User: The target is gamma-glutamylcyclotransferase from Burkholderiales. How does this 64-residue minibinder sit on it?

Target: MNTPLFESFAARTPPVTHVFVYGTLRRGDDNDITRLLPAPRLVGHAHVAGTLHHLGAYPGIVLDGPGRVLGEVYAITPALEATLDEIECLYPERTDEYFKRAIDIDVQLPGGSIERVRCICYEYNRAWVGEAPVIASGDWVRDRHPDR

Starting design: RLYIVLEDGALKFYTDDGNVYEVQQKRDEDGKIIFVVRDPDGNEYRFPLSRAAQAFVHELAAAQ

Predicted starting complex, target first:
């Protein structure tokens, strides 16, 4: 998938960007996406194939592994996307810790139906995983801390 | 929780009472990319990774 270059949002319906968040951007965690501006819209929940690694204060997914990783899918504006890109170290100069991916995800909507949505996912650089522990459940918010 | 916005070329983390912490990508004296946290009092802290700098902001804000 090419990175889109938008000269205009004058299309009949402006493109809606979606993001799959699985770590500190999840609701209730440090960088809770619902506390970013402009606010996103929750679309639903999903699991994606991958391995979730514990990197200390934050996690990283390596996609297409044997595990499953729980996340949330949000509709976001271009302005919020720019903020996410900065949070994930893609701007102003990329550090190669995370890579911006486009993946197709089966999203479970609040009513229980499934919709296939193309989402941004910030994938951790697998070359940097080293000895980082696996979060076997795939659920960062549940298993990030040994808290009650 | 902190509110996060990209403003003036920096990630800004606002507390509910209006204090602000910043994370900004800069280069050190050797030209190496670093990430600088600036707290509300103007103190600066350097990190090699943005995510480490961000985690530190949350530690500082939680200590308030």
């Amino acid at each position: 998938m090419n990175t889109p270059l938008f000269e205009s949002f004058a299309a009949r319906t402006p493109p809606v960007t979606h993001v799959f968040v699985y770590g500190t951007l999840r609701r209730g965690d440090d960088n809770d996406i619902t506390r970013l501006l402009p606010a996103p819209r929750l679309v639903g929940h999903a699991h994606v194939a991958g391995t979730l690694h514990h990197l200390g204060a934050y996690p990283g997914i390596v996609l297409d592994g044997p595990g499953r990783v729980l996340g949330e899918v949000y509709a976001i504006t271009p302005a919020l996307e720019a903020t996410l890109d900065e949070i994930e170290c893609l701007y102003p100069e990329r550090t190669d810790e995370y890579f911006k991916r486009a993946i197709d995800i089966d999203v479970q909507l609040p009513g229980g139906s499934i919709e296939r949505v193309r989402c941004i996912c910030y994938e951790y650089n697998r070359a940097w995983v080293g000895e980082a522990p696996v979060i076997a459940s795939g659920d960062w918010v549940r298993d990030r801390h040994p808290d009650r | 929780r902190l509110y996060i916005v990209l403003e003036d070329g920096a990630l800004k983390f606002y507390t509910d009472d209006g204090n602000v912490y910043e994370v900004q990508q800069k280069r050190d004296e050797d030209g190496k990319i670093i990430f600088v946290v600036r707290d509300p009092d103007g103190n600066e802290y350097r990190f090699p990774l943005s995510r480490a700098a961000q985690a530190f902001v949350h530690e500082l804000a939680a200590a308030q």

Reply: The binder's first strand runs alongside target R35 and L36, its other strands reach E86, I87 and the loop around E93, and its helix meets D30, N31, Y58 and E88. All structures and binding outcomes here are computed, not measured. Each design mutates the best binder so far, the incumbent.

User: Y3 rests against target R35. Good or bad for binding: Y to E at position 3?

Reply: Neither, as predicted, so the incumbent stays. E3 only grazes target R35 and L37, which suggests the ring contributes little.

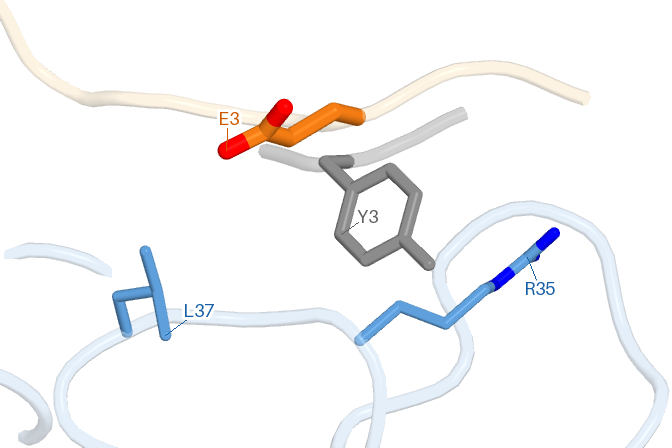
Y to E at position 3 near target R35 and L37, with the old side chain gray, the new orange and the target's residues blue. Here and below, any dashes link polar atoms that lie close in one sampled model; the text counts only contacts that most of the models share.

User: F35 touches target T95, and H58 hydrogen-bonds to target D30 and N31. How do F to N at position 35 and H to S at position 58 affect the bound state?

Reply: It is predicted to be destabilised, and no reliable pose emerges. Serine may be too short for histidine's bonds, though either mutation could be responsible.

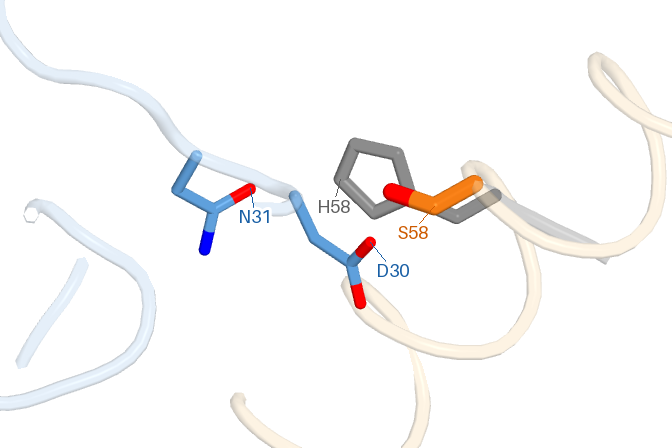
H to S at position 58, with target D30 and N31.

User: R1 and Y3 lie against target R35, and L49 against target E97 and W128. Any binding penalty from R to W at position 1, Y to G at position 3 and L to Y at position 49?

Reply: Yes, a predicted penalty. The binder's placement is uncertain, so contacts cannot tell us why.

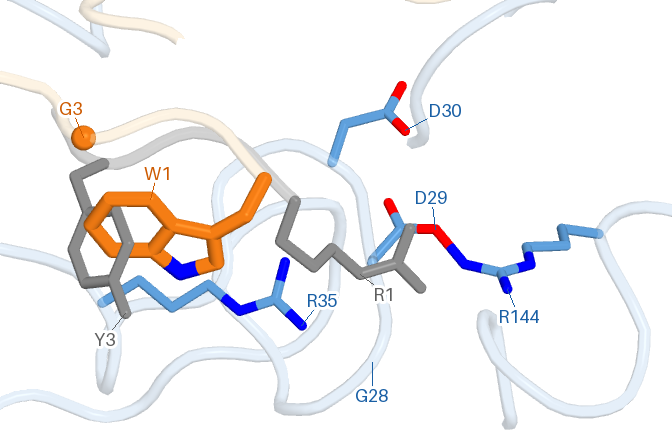
R to W at position 1 and Y to G at position 3, near target D29, D30 and R35.

User: In the helix, Q54 hydrogen-bonds to target N31 and the I87 backbone. Is Q to M at position 54 good or bad?

Reply: Good for predicted binding, making this the incumbent. M54 gives up those bonds but stays against target I87, a plausible partner for a nonpolar side chain. New contacts elsewhere may help: I4 makes a backbone hydrogen bond with target L37, V5 touches that residue, and F35 reaches target C89.

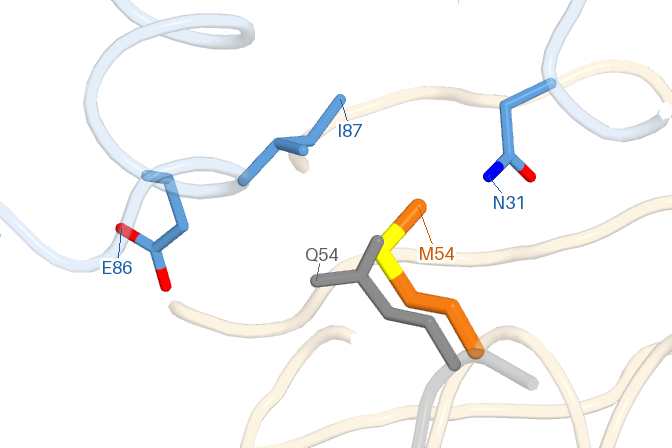
Q to M at position 54, with target N31, E86 and I87.

User: Y3 touches target R35, while R51 meets target T24 and Y58 and forms a salt bridge with E88. What do Y to W at position 3 and R to W at position 51 do to the bound state?

Reply: Its predicted stability is about the same, so neither is kept. W3 covers target R35 and L37. W51 fits against target L25, Y58, I87 and Y98 and hydrogen-bonds to E88, so broader packing may offset the lost charge pair.

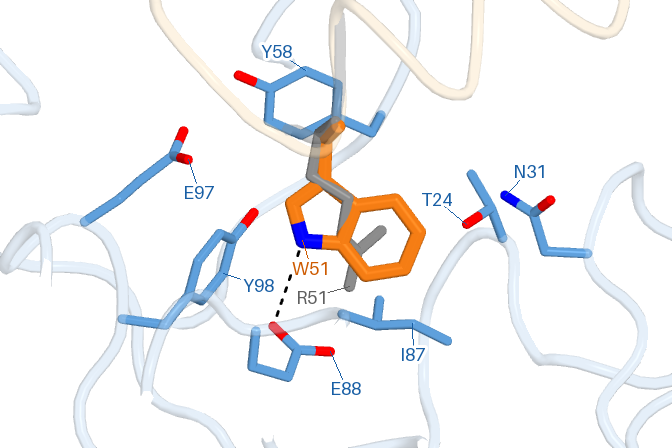
R to W at position 51, with target Y58, I87, E88 and Y98.

User: L11 sits on target E86 and I87, and S50 brushes target I87 and C89. Any penalty from L to K at position 11 and S to Y at position 50?

Reply: Yes, a large predicted one, with no dependable pose. A charge beside nonpolar I87 could be costly, as could tyrosine's bulk.

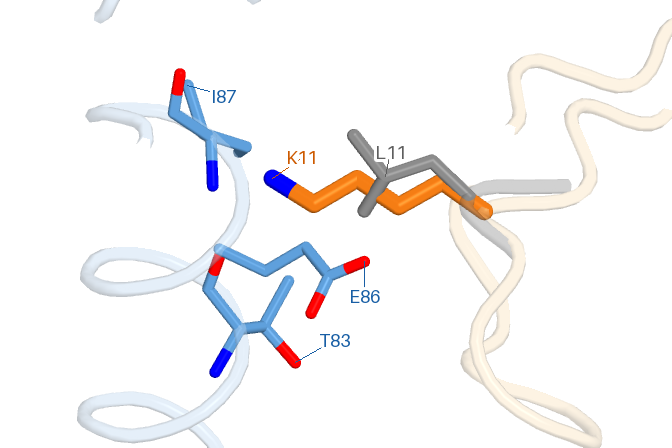
L to K at position 11, laid onto the earlier design's pose, with target E86 and I87.

User: L6 contacts target T83 and E86, F13 skims target N31, and L49 meets target E97. Good or bad: L to S at position 6, F to N at position 13 and L to K at position 49?

Reply: Bad, in the prediction, and the pose is unresolved. Making these nonpolar residues polar may weaken the interface or the binder's own fold.

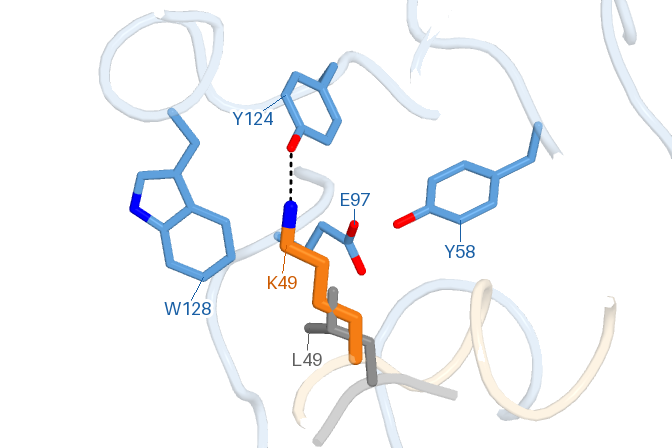
L to K at position 49, with target E97 and W128.

User: F35 touches target C89 and T95, and R51 engages target T24, Y58 and E88. How does the bound state respond to F to H at position 35 and R to K at position 51?

Reply: It is predicted to be stabilised, and both mutations join the incumbent. H35 keeps target C89. K51 loses the bond to target T24 but retains the E88 salt bridge and lies against Y58 and Y98. Lysine's flexible carbon chain may suit those rings, but neither mutation is tested alone.

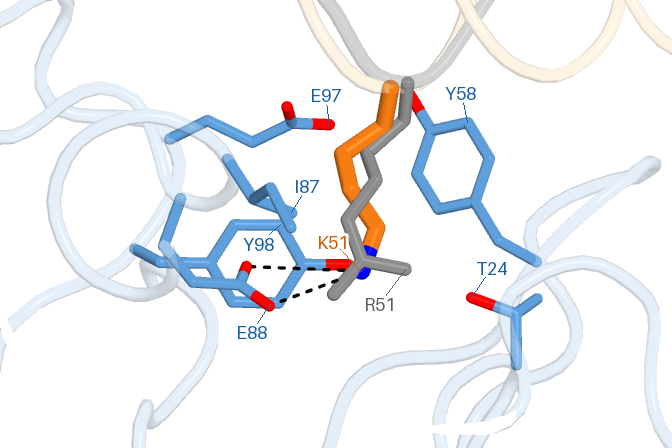
R to K at position 51, with target Y58, E88 and Y98.

User: I33 touches target E93, L49 meets target E97 and W128, and K51 holds that salt bridge. Any penalty from I to Q at position 33, L to S at position 49 and K to T at position 51?

Reply: Yes, a heavy predicted penalty, without a trustworthy pose. The shorter residues at 49 and 51 probably sacrifice packing and charge pairing.

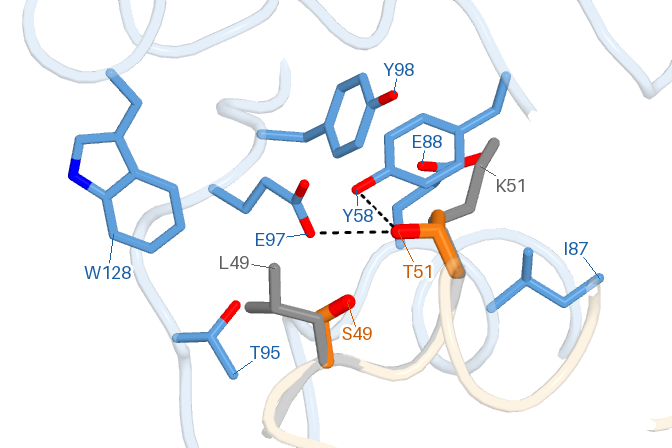
K to T at position 51 and L to S at position 49, with target Y58, E88, E97 and W128.

User: L11 contacts target E86 and I87, and H58 bonds to target D30 and N31. Good or bad: L to Y at position 11 with H to M at position 58?

Reply: Very bad for predicted binding. The binder cannot be placed reliably, but methionine lacks histidine's hydrogen-bonding nitrogens, and tyrosine may crowd the target helix.

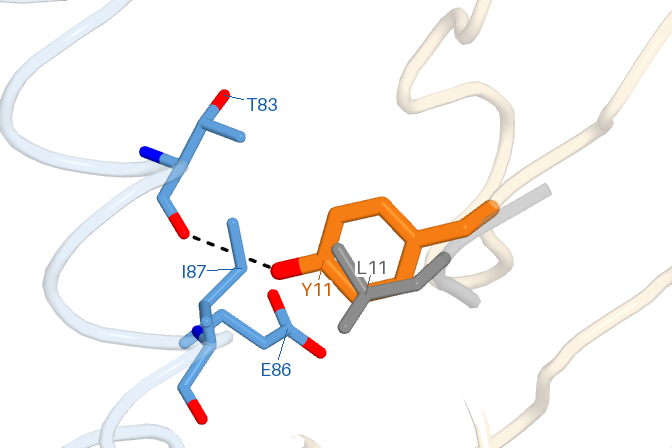
L to Y at position 11, with target T83, E86 and I87.

User: A10 has no lasting target contact, while Q25 lies along target P92 and E93 and bonds to the latter's backbone. How do A to L at position 10 and Q to V at position 25 affect the bound state?

Reply: The modelled complex is destabilised. L10 gains no steady contact, and V25 keeps only target P92. Valine's side chain cannot hydrogen-bond, a likely cause, although L10 may contribute.

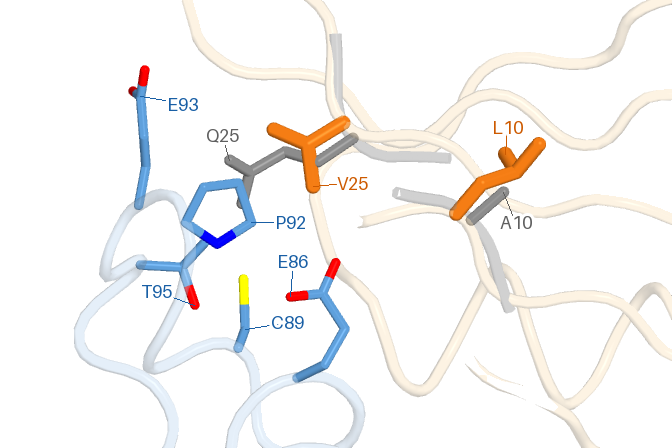
Q to V at position 25 and A to L at position 10, with target E86, P92 and E93.

User: I33 leans on target E93. Any penalty from I to P at position 33?

Reply: None predicted, and no bonus either, so the incumbent stands. P33 still touches target E93, suggesting this contact does not require isoleucine.

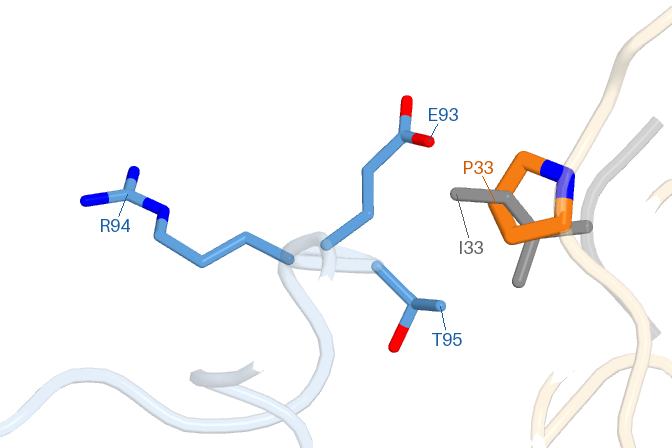
I to P at position 33, with target E93, R94 and T95.

User: With I33 on target E93 and L49 on target E97 and W128, what do I to V at position 33 and L to H at position 49 do to the bound state?

Reply: It is predicted to be greatly destabilised. Yet V33 touches target E93 and T95, and H49 keeps leucine's partners, so the contacts don't explain the drop.

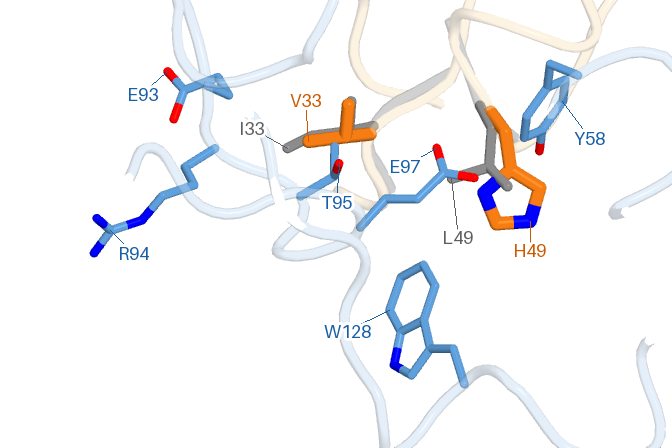
L to H at position 49 and I to V at position 33, with target E93, E97 and W128.

User: S50 touches target C89 and bonds to the I87 backbone, while H58 holds target D30 and N31. Good or bad: S to Y at position 50 and H to G at position 58?

Reply: Very bad, by prediction. Y50 hydrogen-bonds to target E86 and touches I87 and C89, but G58 has no steady partner, and the first strand loses packing against target N31, R35 and L37. Removing histidine may loosen that whole side, though tyrosine could also shift the binder.

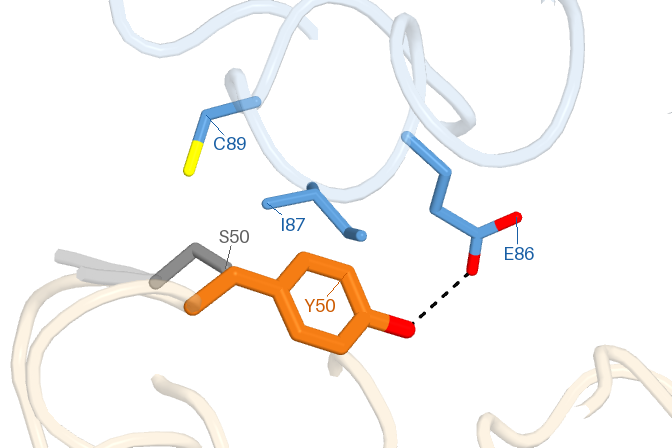
S to Y at position 50, with target E86, I87 and C89.

User: K51 pairs with target E88, and H58 with target D30 and N31. Any penalty from K to I at position 51 and H to R at position 58?

Reply: Yes, a severe predicted one, with no clear pose. Isoleucine cannot form the salt bridge, and arginine may not reproduce histidine's bonding geometry.

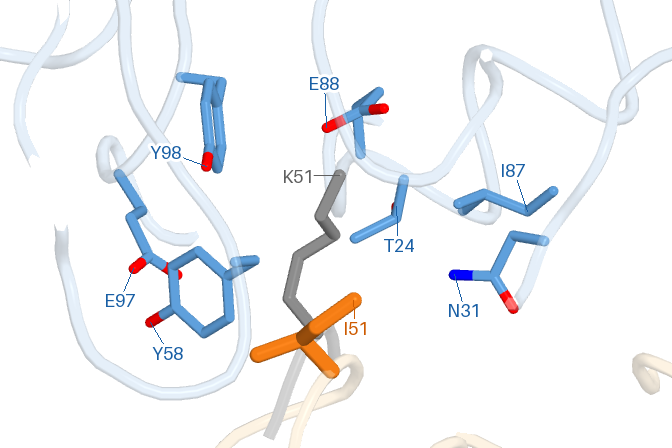
K to I at position 51, with target Y58, E88 and Y98.

User: I4 nestles against target N31 and L36 and pairs with the R35 backbone. Good or bad: I to V at position 4?

Reply: Very bad for computed binding. V4 makes backbone bonds to target R35 and L37 and still touches L36, but no longer reaches N31. Isoleucine's extra carbon apparently fills space that matters.

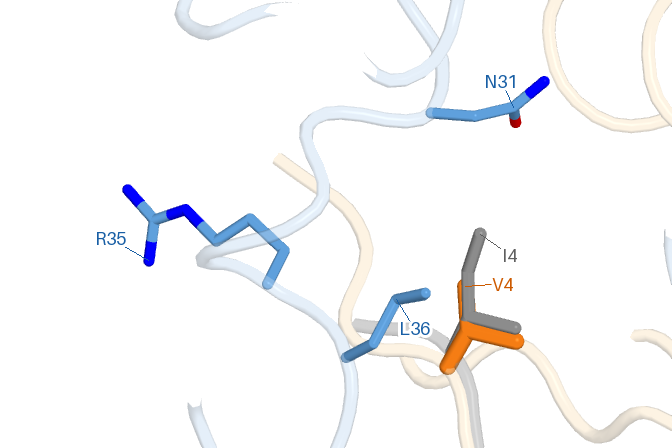
I to V at position 4, with target N31, R35 and L36.

User: H35 touches target C89, and H58 bonds to target D30 and N31. How does the bound state fare with H to I at position 35 and H to A at position 58?

Reply: It is strongly destabilised in the prediction, and the pose is uncertain. Losing H58's bonds is a plausible cause, consistent with its other replacements, but position 35 changes too.

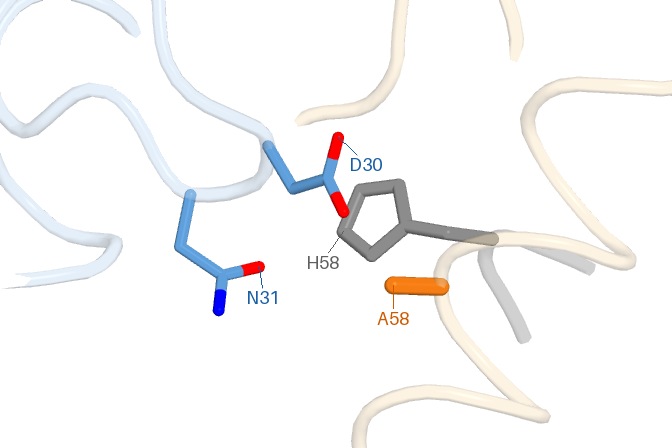
H to A at position 58, laid onto the earlier design's pose, with target D30 and N31.

User: Y3 touches target R35, L6 target T83 and E86, and M54 target N31 and I87. Any penalty from Y to R at position 3, L to A at position 6 and M to Q at position 54?

Reply: None; it's a predicted bonus, and this becomes the incumbent. R3 has no steady contact, A6 keeps leucine's partners, and Q54 regains its original hydrogen bonds. K51 adds target T24 and C89, while I4 loses its backbone bond to target R35 and V5 leaves target L37. Since methionine alone improves on glutamine earlier, the gain may depend on the accompanying mutations.

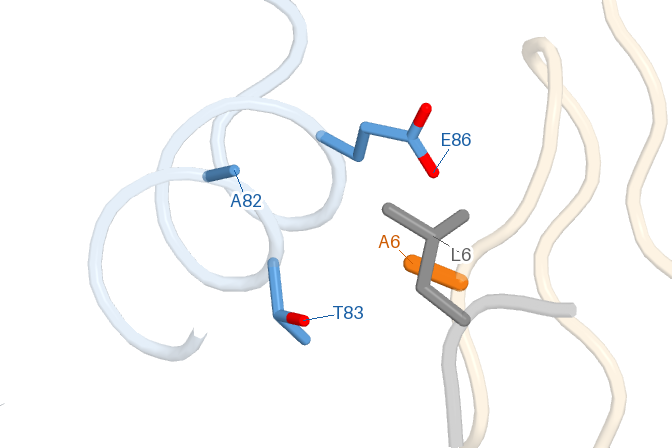
L to A at position 6, with target A82, T83 and E86.

User: L2 only grazes target R35, and Q24 has no stable target contact. Good or bad: L to P at position 2 and Q to R at position 24?

Reply: Good for predicted binding, and both are kept. Neither gains contacts, but R1 now rests on target D29 and bonds to the G28 and D29 backbones, while A6 leaves target E86. Proline may orient the binder's terminus, or arginine's charge may suit this acidic surface.

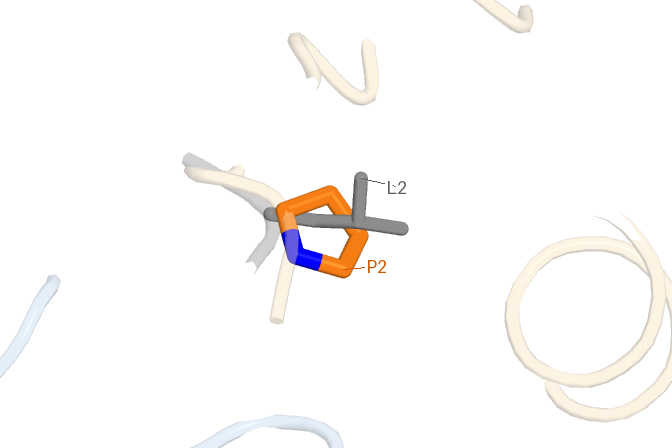
L to P at position 2, with no target residue close enough to draw.

User: Which design is best overall, and what does this target want?

Reply: That latest incumbent, which is predicted to bind far better than the start.

Final design: RPRIVAEDGALKFYTDDGNVYEVRQKRDEDGKIIHVVRDPDGNEYRFPLSKAAQAFVHELAAAQ

It carries P2, R3, A6, R24, H35 and K51, with position 54 back to Q.

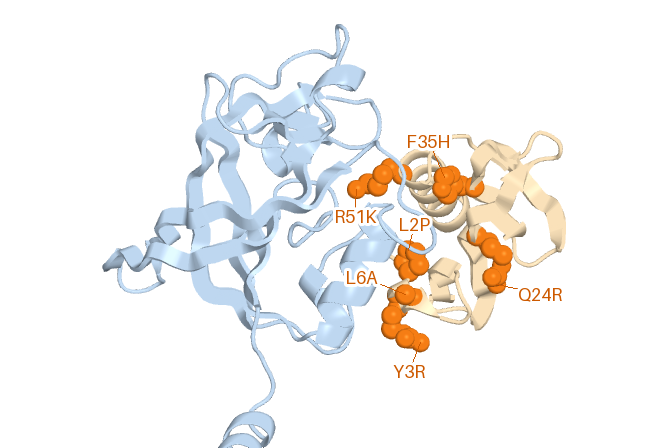
The whole final complex, target pale blue and binder pale orange, with side chains that differ from the start as orange spheres.

The predictions favor isoleucine at binder position 4, filling the space by target N31 and L36; a lone mutation supports this. Mostly from combined mutations, they also favor H58 bonding to target D30 and N31, Q25 bonding to the target E93 backbone, and leucines at 11 and 49 against target I87 and W128 respectively. Position 51 appears to need a side chain that both packs by target Y58 and Y98 and bonds to E88, as lysine does. Position 54 accepts glutamine or methionine depending on context, and positions 3 and 33 tolerate some variety.

The predictions argue against shortening I4 and, less directly, against replacing H58, Q25 or either of those leucines, or putting a short, branched residue at 51.